Redesigning a minibinder against a phage head closure protein

The target was a phage head closure protein from Eubacteriales: MRVSRLNHRVTIQRYAEYEDDHGISREGWVDLKTVWCSMNNLYGKEYWEAKQYSAENTIEFVIRYNACKDLSVNGYRLKQGNRLFNITSIDNVQYNNEMLKIKAIEVIA

The starting design was an 81-residue minibinder: NIIRKIRRTIRKIIRVRRQIRILRRAIRRGSPGIRPLVRAINRAEEFADFDNPADLLDYLEEYLEDLLEQLVDRLAELAAQ

Folding the sequences together gives this model.
Amino acid sequence: MRVSRLNHRVTIQRYAEYEDDHGISREGWVDLKTVWCSMNNLYGKEYWEAKQYSAENTIEFVIRYNACKDLSVNGYRLKQGNRLFNITSIDNVQYNNEMLKIKAIEVIA
Amino acid sequence: NIIRKIRRTIRKIIRVRRQIRILRRAIRRGSPGIRPLVRAINRAEEFADFDNPADLLDYLEEYLEDLLEQLVDRLAELAAQ
């Protein structure tokens, strides 16, 4: 079994309403927290399955389950430096509430 | 079995707290043995792979928070049975 190491940092963002420095209500992506993760490209069967949908450039992130309990495909995205990723799926690995496997596609700005 | 899961979580908490204590002390003192210590913790922890002792410490502290929350959740599950 392949073991993913949690040796990268990723910032979890939520789309939310907030007040700017002048007290004006704004909407946008806000940083919730930065957590350790693994990052891997797809390979083998998953790569070829994703390629059929032009999604072979999906990145697989793994984080601790409790890193963000409310994490969902909608309303959240991932940021690493200037790189932004839209989440496409979240999986509770082996249903044991220890690790989350997150598939995300980089936004090309 | 929820009791087995709770015991496993507690064992992990004890291990990680000890690693944090030892590593924090080694960083604070500038211990010359810090590199073997980092390597030993990386080998003991399934998902750790850090060269920088401060990064490893930050990872272990994040993991401890996860484990403590996991314990709270599992204790709540047991209480609901």

The site combined the target's N-terminal stretch from Val3 to Asn7, a strand surface bearing Arg9, Val35, Trp36 and Arg64, and loops around Asn66 and Glu98. Binder loop residues 46 to 50 ran along the N-terminal stretch, helix 3 lay across the strands and reached both loops, and helix 1 met target Glu98. Every structure and binding outcome here was predicted from models of the complex, and none was measured.

Trial 1 made the swaps Asn42Glu/Asp58Phe. In the binder, Asn42 on helix 2 had grazed target Arg5, while Asp58 on helix 3 had a salt bridge to target Arg9 and a hydrogen bond to target Trp36. The variant scored far below the starting design and could not be placed reliably on the target. A bulky ring may have suited the spot beside Arg9 poorly, though either swap could have been responsible.

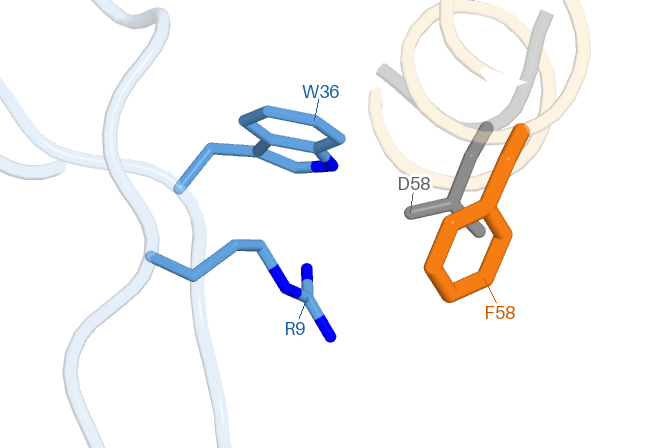
Asp58Phe is shown with the old side chain in gray, the new one in orange, and target Arg9 and Trp36 in blue. In every panel, a dashed line is a polar contact in that particular model; some don't hold up in repeat predictions, and the text doesn't count them.

Trial 2 tried Tyr59Glu/Gln70Trp on helix 3. Tyr59 had rested against target Leu6 and Trp36 and hydrogen-bonded to target Arg64; Gln70 had only brushed the target's Asn66, Asn97 and Glu98. This pair badly underperformed the start in silico, with no dependable binding mode. Putting a carboxylate where a ring had covered hydrophobic side chains was a plausible cause.

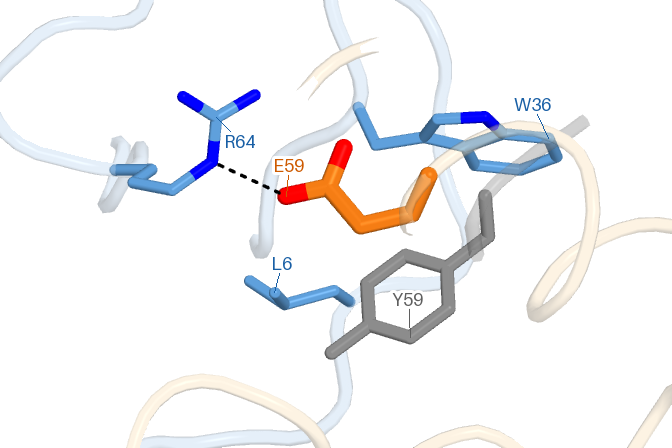
Tyr59Glu is shown beside target Leu6, Trp36 and Arg64.

In trial 3, Glu45Asp/Glu62Phe changed a loop residue that skimmed target Arg5 and a helix 3 glutamate that paired with target Arg9, lay against target Val35 and Trp36, and hydrogen-bonded to the latter's backbone. It was far inferior to the start by the score. Its placement was uncertain, perhaps because phenylalanine could supply neither of Glu62's polar interactions.

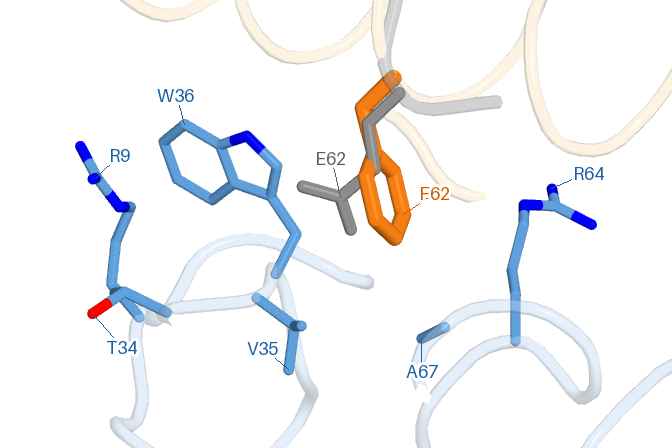
Glu62Phe appears among target residues including Arg9, Val35 and Trp36.

Trial 4 introduced Lys12Arg/Glu69Gln. Lys12 on helix 1 had formed a salt bridge with target Glu98, and Glu69 on helix 3 had formed one with target Lys69 while touching target Asn66. The variant scored above the start and became the working design. Arg12 kept the bridge to Glu98, and binder Arg8 added another. Gln69 still touched Asn66, but neither it nor binder Asp73 now paired with target Lys69. Fuller charge pairing around Glu98 may have outweighed those losses.

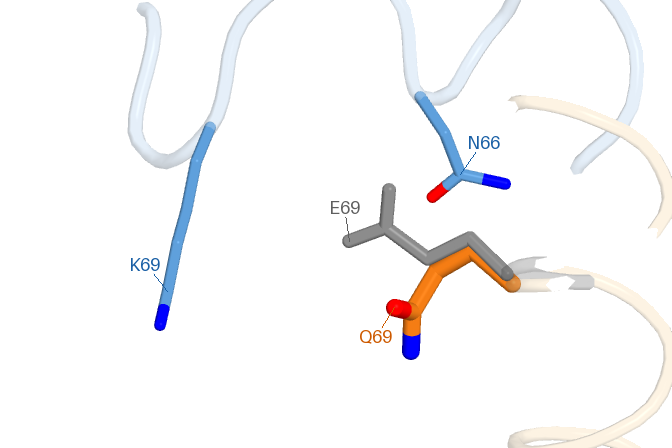
Glu69Gln is drawn with target Asn66 and Lys69.

Ala48Leu/Gln69Pro followed in trial 5. The backbone of loop residue Ala48 had hydrogen-bonded to target Arg5, and Gln69 had leaned on target Asn66. The result fell far below the working design by the score. Leu48 only grazed target Leu6, and binder positions 46 and 48 both lost their backbone bonds to Arg5, although binder Asp49 gained a salt bridge to it. Pro69 kept the Asn66 contact, but proline lacks a backbone amide hydrogen and probably strained the helix.

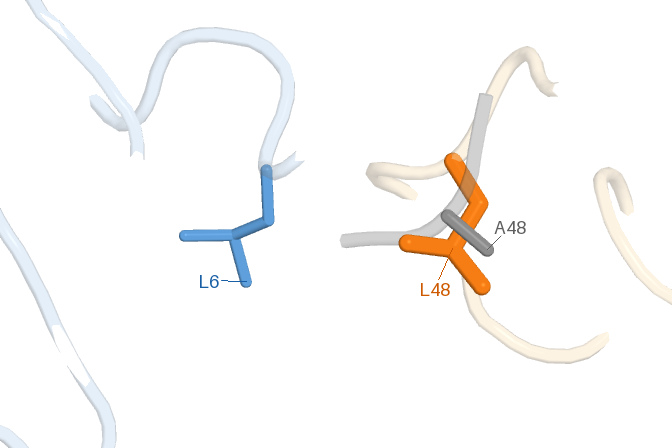
Ala48Leu is shown next to target Leu6.

Trial 6 combined Phe47Ile/Asp58Thr. Phe47 in the loop had nestled against the target's Val3, Leu6 and Met99, with a main-chain hydrogen bond to Leu6, and Asp58 had held target Arg9 and Trp36. The variant underperformed heavily in silico. Ile47 kept the main-chain bond and touched target Ser4 and Leu6, but Thr58 scarcely reached Trp36, and binder Glu62 came away from target Val35 and Trp36. That loosening along the strand probably contributed.

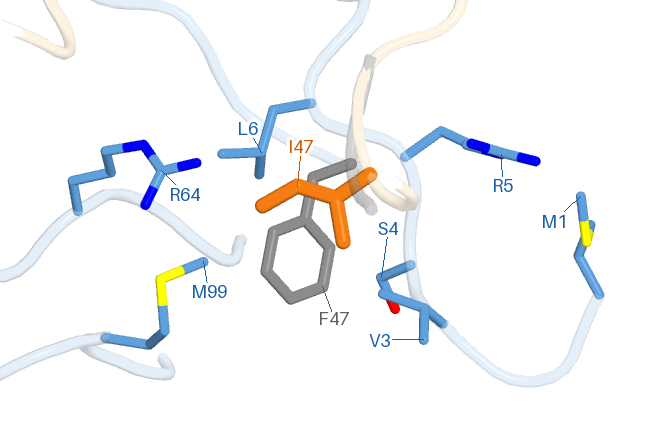
Phe47Ile is drawn with target residues including Val3, Ser4, Leu6 and Met99.

Trial 7, Asp55Met/Tyr59Ile/Glu62Ser, replaced three helix 3 residues that had all touched target Trp36. It scored far below the working design, and no trustworthy complex emerged. Losing both the aromatic ring and the glutamate's reach likely dismantled the surface that fitted around the tryptophan.

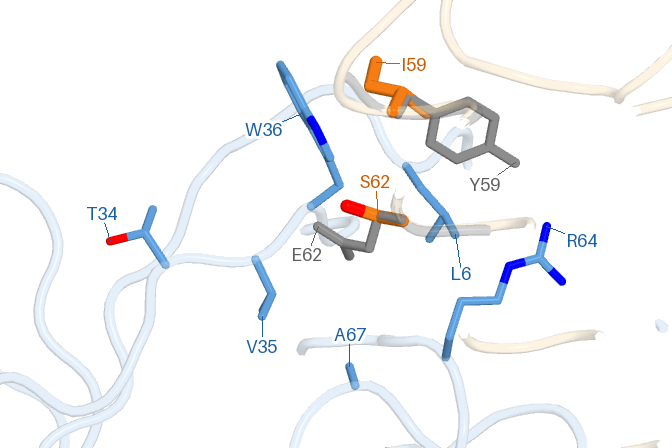
Glu62Ser and Tyr59Ile are laid onto the earlier design's pose near target Leu6, Val35, Trp36 and Arg64.

Trial 8 made Arg12Ile/Arg74Lys. Both arginines had paired with target Glu98, and Arg74 on helix 3 had also hydrogen-bonded to the backbone of target Asn96. By the score, this variant was inferior. Neither new residue held a lasting contact with the target. Isoleucine had no charge to offer, and lysine, though positive, may have been a poor substitute for arginine's broad guanidinium group.

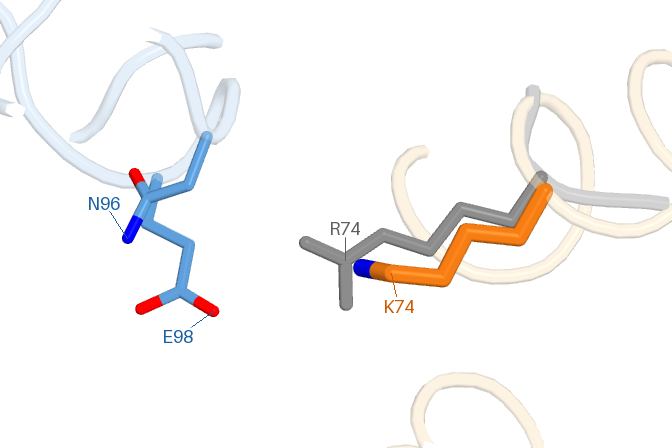
Arg74Lys appears with target Asn96 and Glu98.

In trial 9 the swaps were Phe47Ala/Asp66Ser/Gln69Val. Phe47 had covered the target's Val3, Leu6 and Met99. On helix 3, Asp66 had touched target Arg64 and hydrogen-bonded to target Asn66, which Gln69 also contacted. The variant scored far below the working design. Ala47 retained only the Leu6 interactions, Ser66 and Val69 merely rested on Asn66, and binder Gln70 gained a bond to the backbone of target Asn97. Shrinking three side chains together may have left too sparse an interface, but no single loss could be blamed.

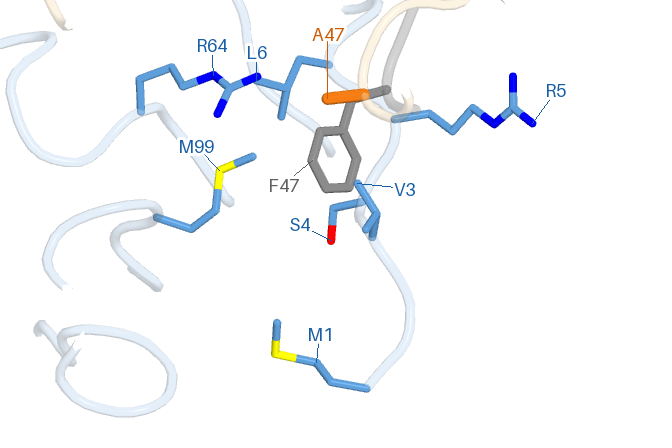
Phe47Ala is shown with target residues including Val3, Leu6 and Met99.

Trial 10 tested Phe50Glu/Asp58Ser. Loop residue Phe50 had lain against target Asn7 and Trp36, and Asp58 had linked target Arg9 and Trp36. The pair underperformed in silico. Glu50 kept both neighbors, Ser58 still hydrogen-bonded to Trp36, and binder Asp49 gained a bond to Asn7. The cost may have come from exchanging a ring for a charge beside the tryptophan, or from losing the Arg9 salt bridge without a replacement.

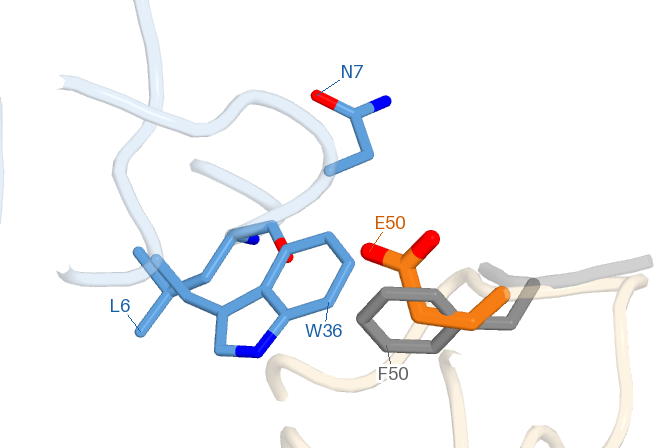
Phe50Glu is drawn beside target Leu6, Asn7 and Trp36.

Glu46Gly/Asp58Asn/Glu62His made up trial 11. The backbone of Glu46 had bonded to target Arg5, Asp58 had paired with target Arg9, and both Asp58 and Glu62 had hydrogen-bonded to target Trp36. This combination was greatly inferior by the score and had no reliable placement. Removing three acids facing an arginine-rich site probably hurt, and glycine may also have slackened the loop.

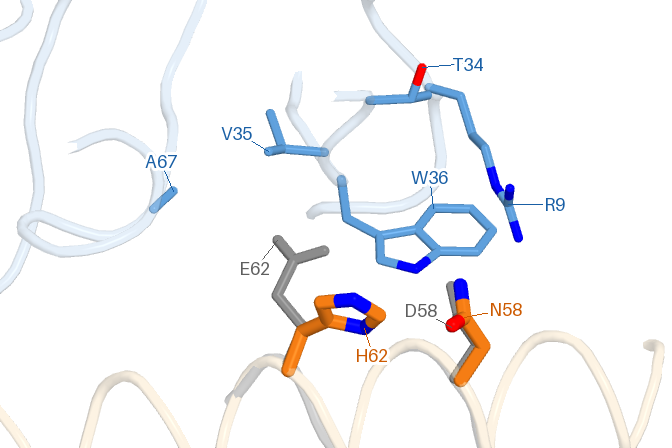
Glu62His and Asp58Asn are laid onto the earlier design's pose near target Arg9, Val35 and Trp36.

Trial 12 brought Phe47Leu/Tyr59Ala/Glu62Met. The two aromatic residues had shared target Leu6, while Tyr59 and Glu62 had shared target Trp36. The variant scored far below the working design, and its position on the target was unresolved. Alanine presumably left a gap at 59, and methionine was unlikely to reproduce the glutamate's hydrogen bond.

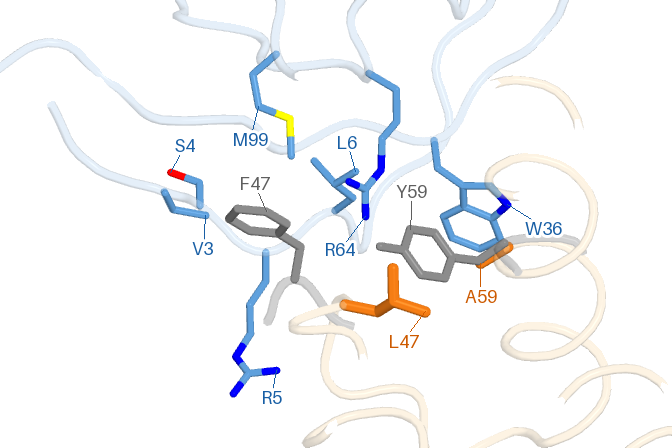
Phe47Leu and Tyr59Ala appear with target residues including Leu6, Trp36 and Arg64.

Trial 13 made Phe47Gln/Asp66Thr. Phe47 had contacted the target's Val3, Leu6 and Met99, and Asp66 had sat against target Arg64 and Asn66, hydrogen-bonding to the latter. The variant outperformed the working design in silico and replaced it. Gln47 kept only the Leu6 contact and main-chain bond. Thr66 gave up the hydrogen bonds but extended its packing to target Ala67. Binder Gln70 gained a bond to target Glu98, while binder Arg74 lost its bond to target Asn96. Threonine may have fitted better and been cheaper to bury than aspartate; the contacts at 47 explained no gain.

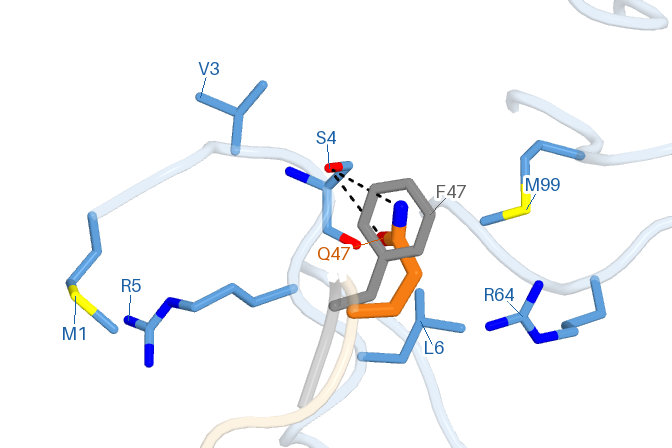
Phe47Gln is shown among target residues including Val3, Leu6 and Met99.

In trial 14, Asp58Met/Gln69Glu replaced the aspartate that held target Arg9 and Trp36 and the glutamine beside target Asn66. It scored about level with the working design and was not carried forward. Met58 lay against Trp36, and Glu69 stayed on Asn66, to which binder Asp73 gained a hydrogen bond. Binder Glu62 took over the Arg9 salt bridge, which may have offset the loss of Asp58.

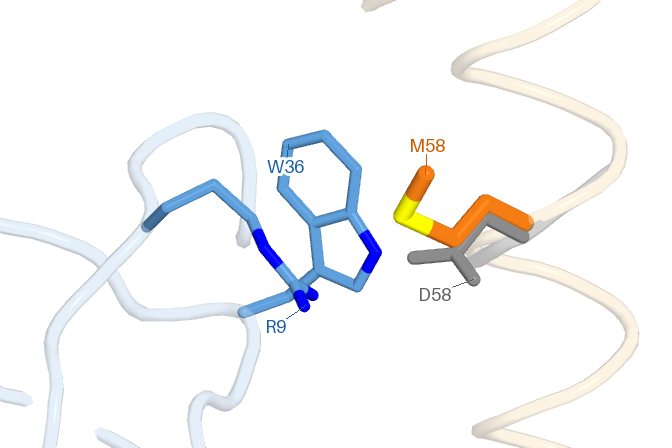
Asp58Met is drawn with target Arg9 and Trp36.

Trial 15 combined Gln47Arg/Tyr59Phe/Gln69Ser. Gln47 had engaged target Leu6, Tyr59 had touched the target's Leu6 and Trp36 and bonded to its Arg64, and Gln69 had rested on target Asn66. The variant was superior by the score and became the working design. Arg47 kept the Leu6 interactions, reached target Val3 and Met99, and hydrogen-bonded to the backbone of target Ser4. Phe59 preserved the ring contacts without the Arg64 bond. Binder Ser69 and Asp73 both bonded to Asn66, Asp73 again paired with target Lys69, and binder Glu46 touched Val3. Arginine seemed to combine a packing stem with a useful polar tip, though its contribution was not isolated.

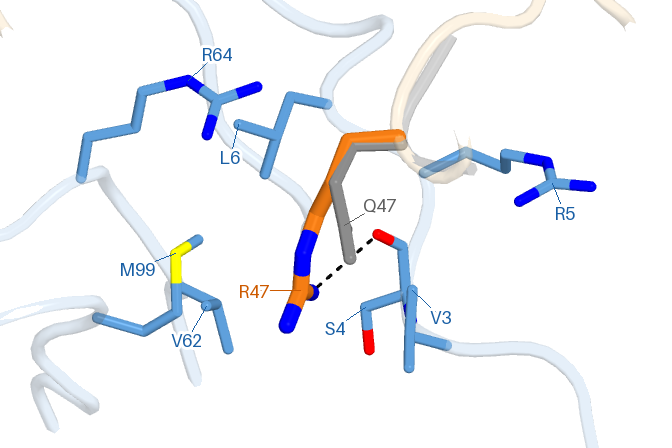
Gln47Arg appears with target residues including Val3, Ser4, Leu6 and Met99.

Trial 16 tried Tyr63Asp/Thr66Glu on helix 3. Both old residues had pressed against target Arg64, and Thr66 also against target Asn66 and Ala67. The pair scored below the working design. Asp63 formed a salt bridge with Arg64, Glu66 hydrogen-bonded to target Tyr65 and Asn66, and binder Phe59 and Glu62 gained contacts too. However, binder Arg12 and Gln70 lost their links to target Glu98, and binder Ser69 its bond to Asn66. Those losses, and the cost of stripping water from two acids, may have outweighed the gains.

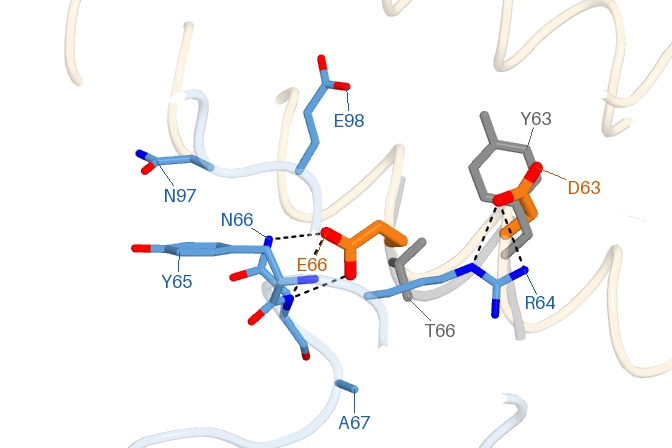
Thr66Glu and Tyr63Asp are shown with target residues including Arg64, Tyr65 and Asn66.

Arg47Val/Asp49Glu altered the loop in trial 17. Arg47 had reached the target's Val3, Ser4, Leu6 and Met99, and Asp49 had lain against target Arg5. In silico, the variant underperformed by a wide margin. Glu49 gained a salt bridge to Arg5, but Val47 held only Leu6, and binder Glu46 slipped off Val3. Glutamine had managed with the same contacts at 47, so valine's branching near the backbone, or the swap at 49, may have mattered.

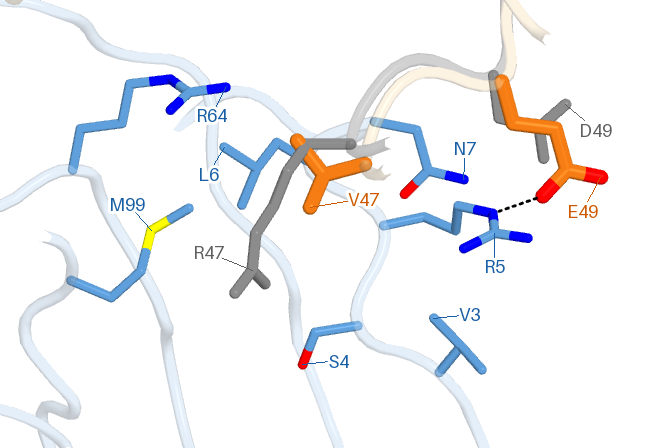
Arg47Val and Asp49Glu are drawn with target residues including Val3, Arg5 and Leu6.

Trial 18 made Glu46Asp/Asp58Glu/Arg74Glu. Glu46 had contacted target Val3 and Arg5, Asp58 had held target Arg9 and Trp36, and Arg74 had paired with target Glu98. The result was inferior by the score. Asp46 preserved its predecessor's contacts, and Glu58 only rested on Trp36 as binder Glu62 picked up Arg9. Glu74 made no stable contact and binder Gln70 lost its bond to Glu98, suggesting repulsion between the new acid and that target glutamate.

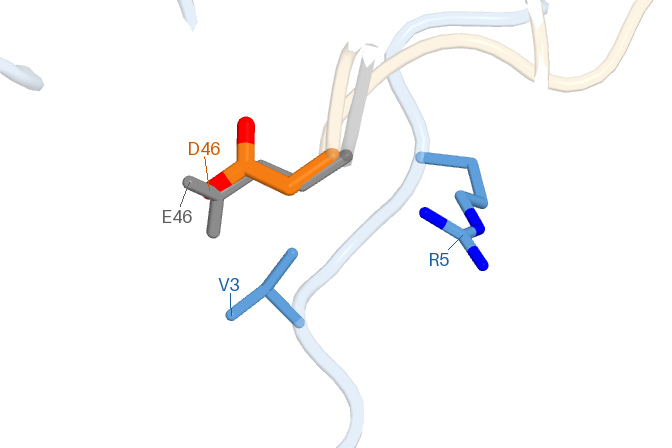
Glu46Asp is shown beside target Val3 and Arg5.

The best design came from trial 15, carried Lys12Arg/Phe47Arg/Tyr59Phe/Asp66Thr/Glu69Ser, and scored far above the start with a confidently predicted interface: NIIRKIRRTIRRIIRVRRQIRILRRAIRRGSPGIRPLVRAINRAEERADFDNPADLLDFLEEYLETLLSQLVDRLAELAAQ

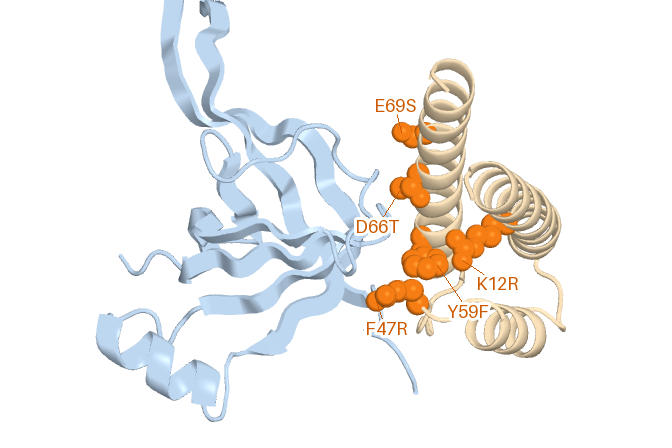
The whole final complex shows the target in pale blue, the binder in pale orange, and side chains that differ from the start as orange spheres.

Because swaps always came in groups, the preferences at single positions remained inferences. The predictions favored a binder that surrounded target Trp36 with aromatic rings at 50 and 59 and a glutamate at 62, while keeping an acid within reach of target Arg9. The tyrosine hydroxyl at 59 appeared dispensable. In the binder loop they favored backbone hydrogen bonds to target Arg5 and Leu6, and a long side chain with a polar tip at 47, arginine in the best design. Farther along helix 3, they favored threonine at 66 and a neutral polar residue at 69 against target Asn66, with Asp73 facing target Lys69. Arginines at binder positions 12 and 74 suited target Glu98.

The predictions disfavored variants that removed the ring at 59, replaced Glu62, put an aliphatic residue at 47, introduced proline into helix 3, or withdrew positive charge from around target Glu98. A new salt bridge was no guarantee of better predicted binding when established contacts were lost elsewhere.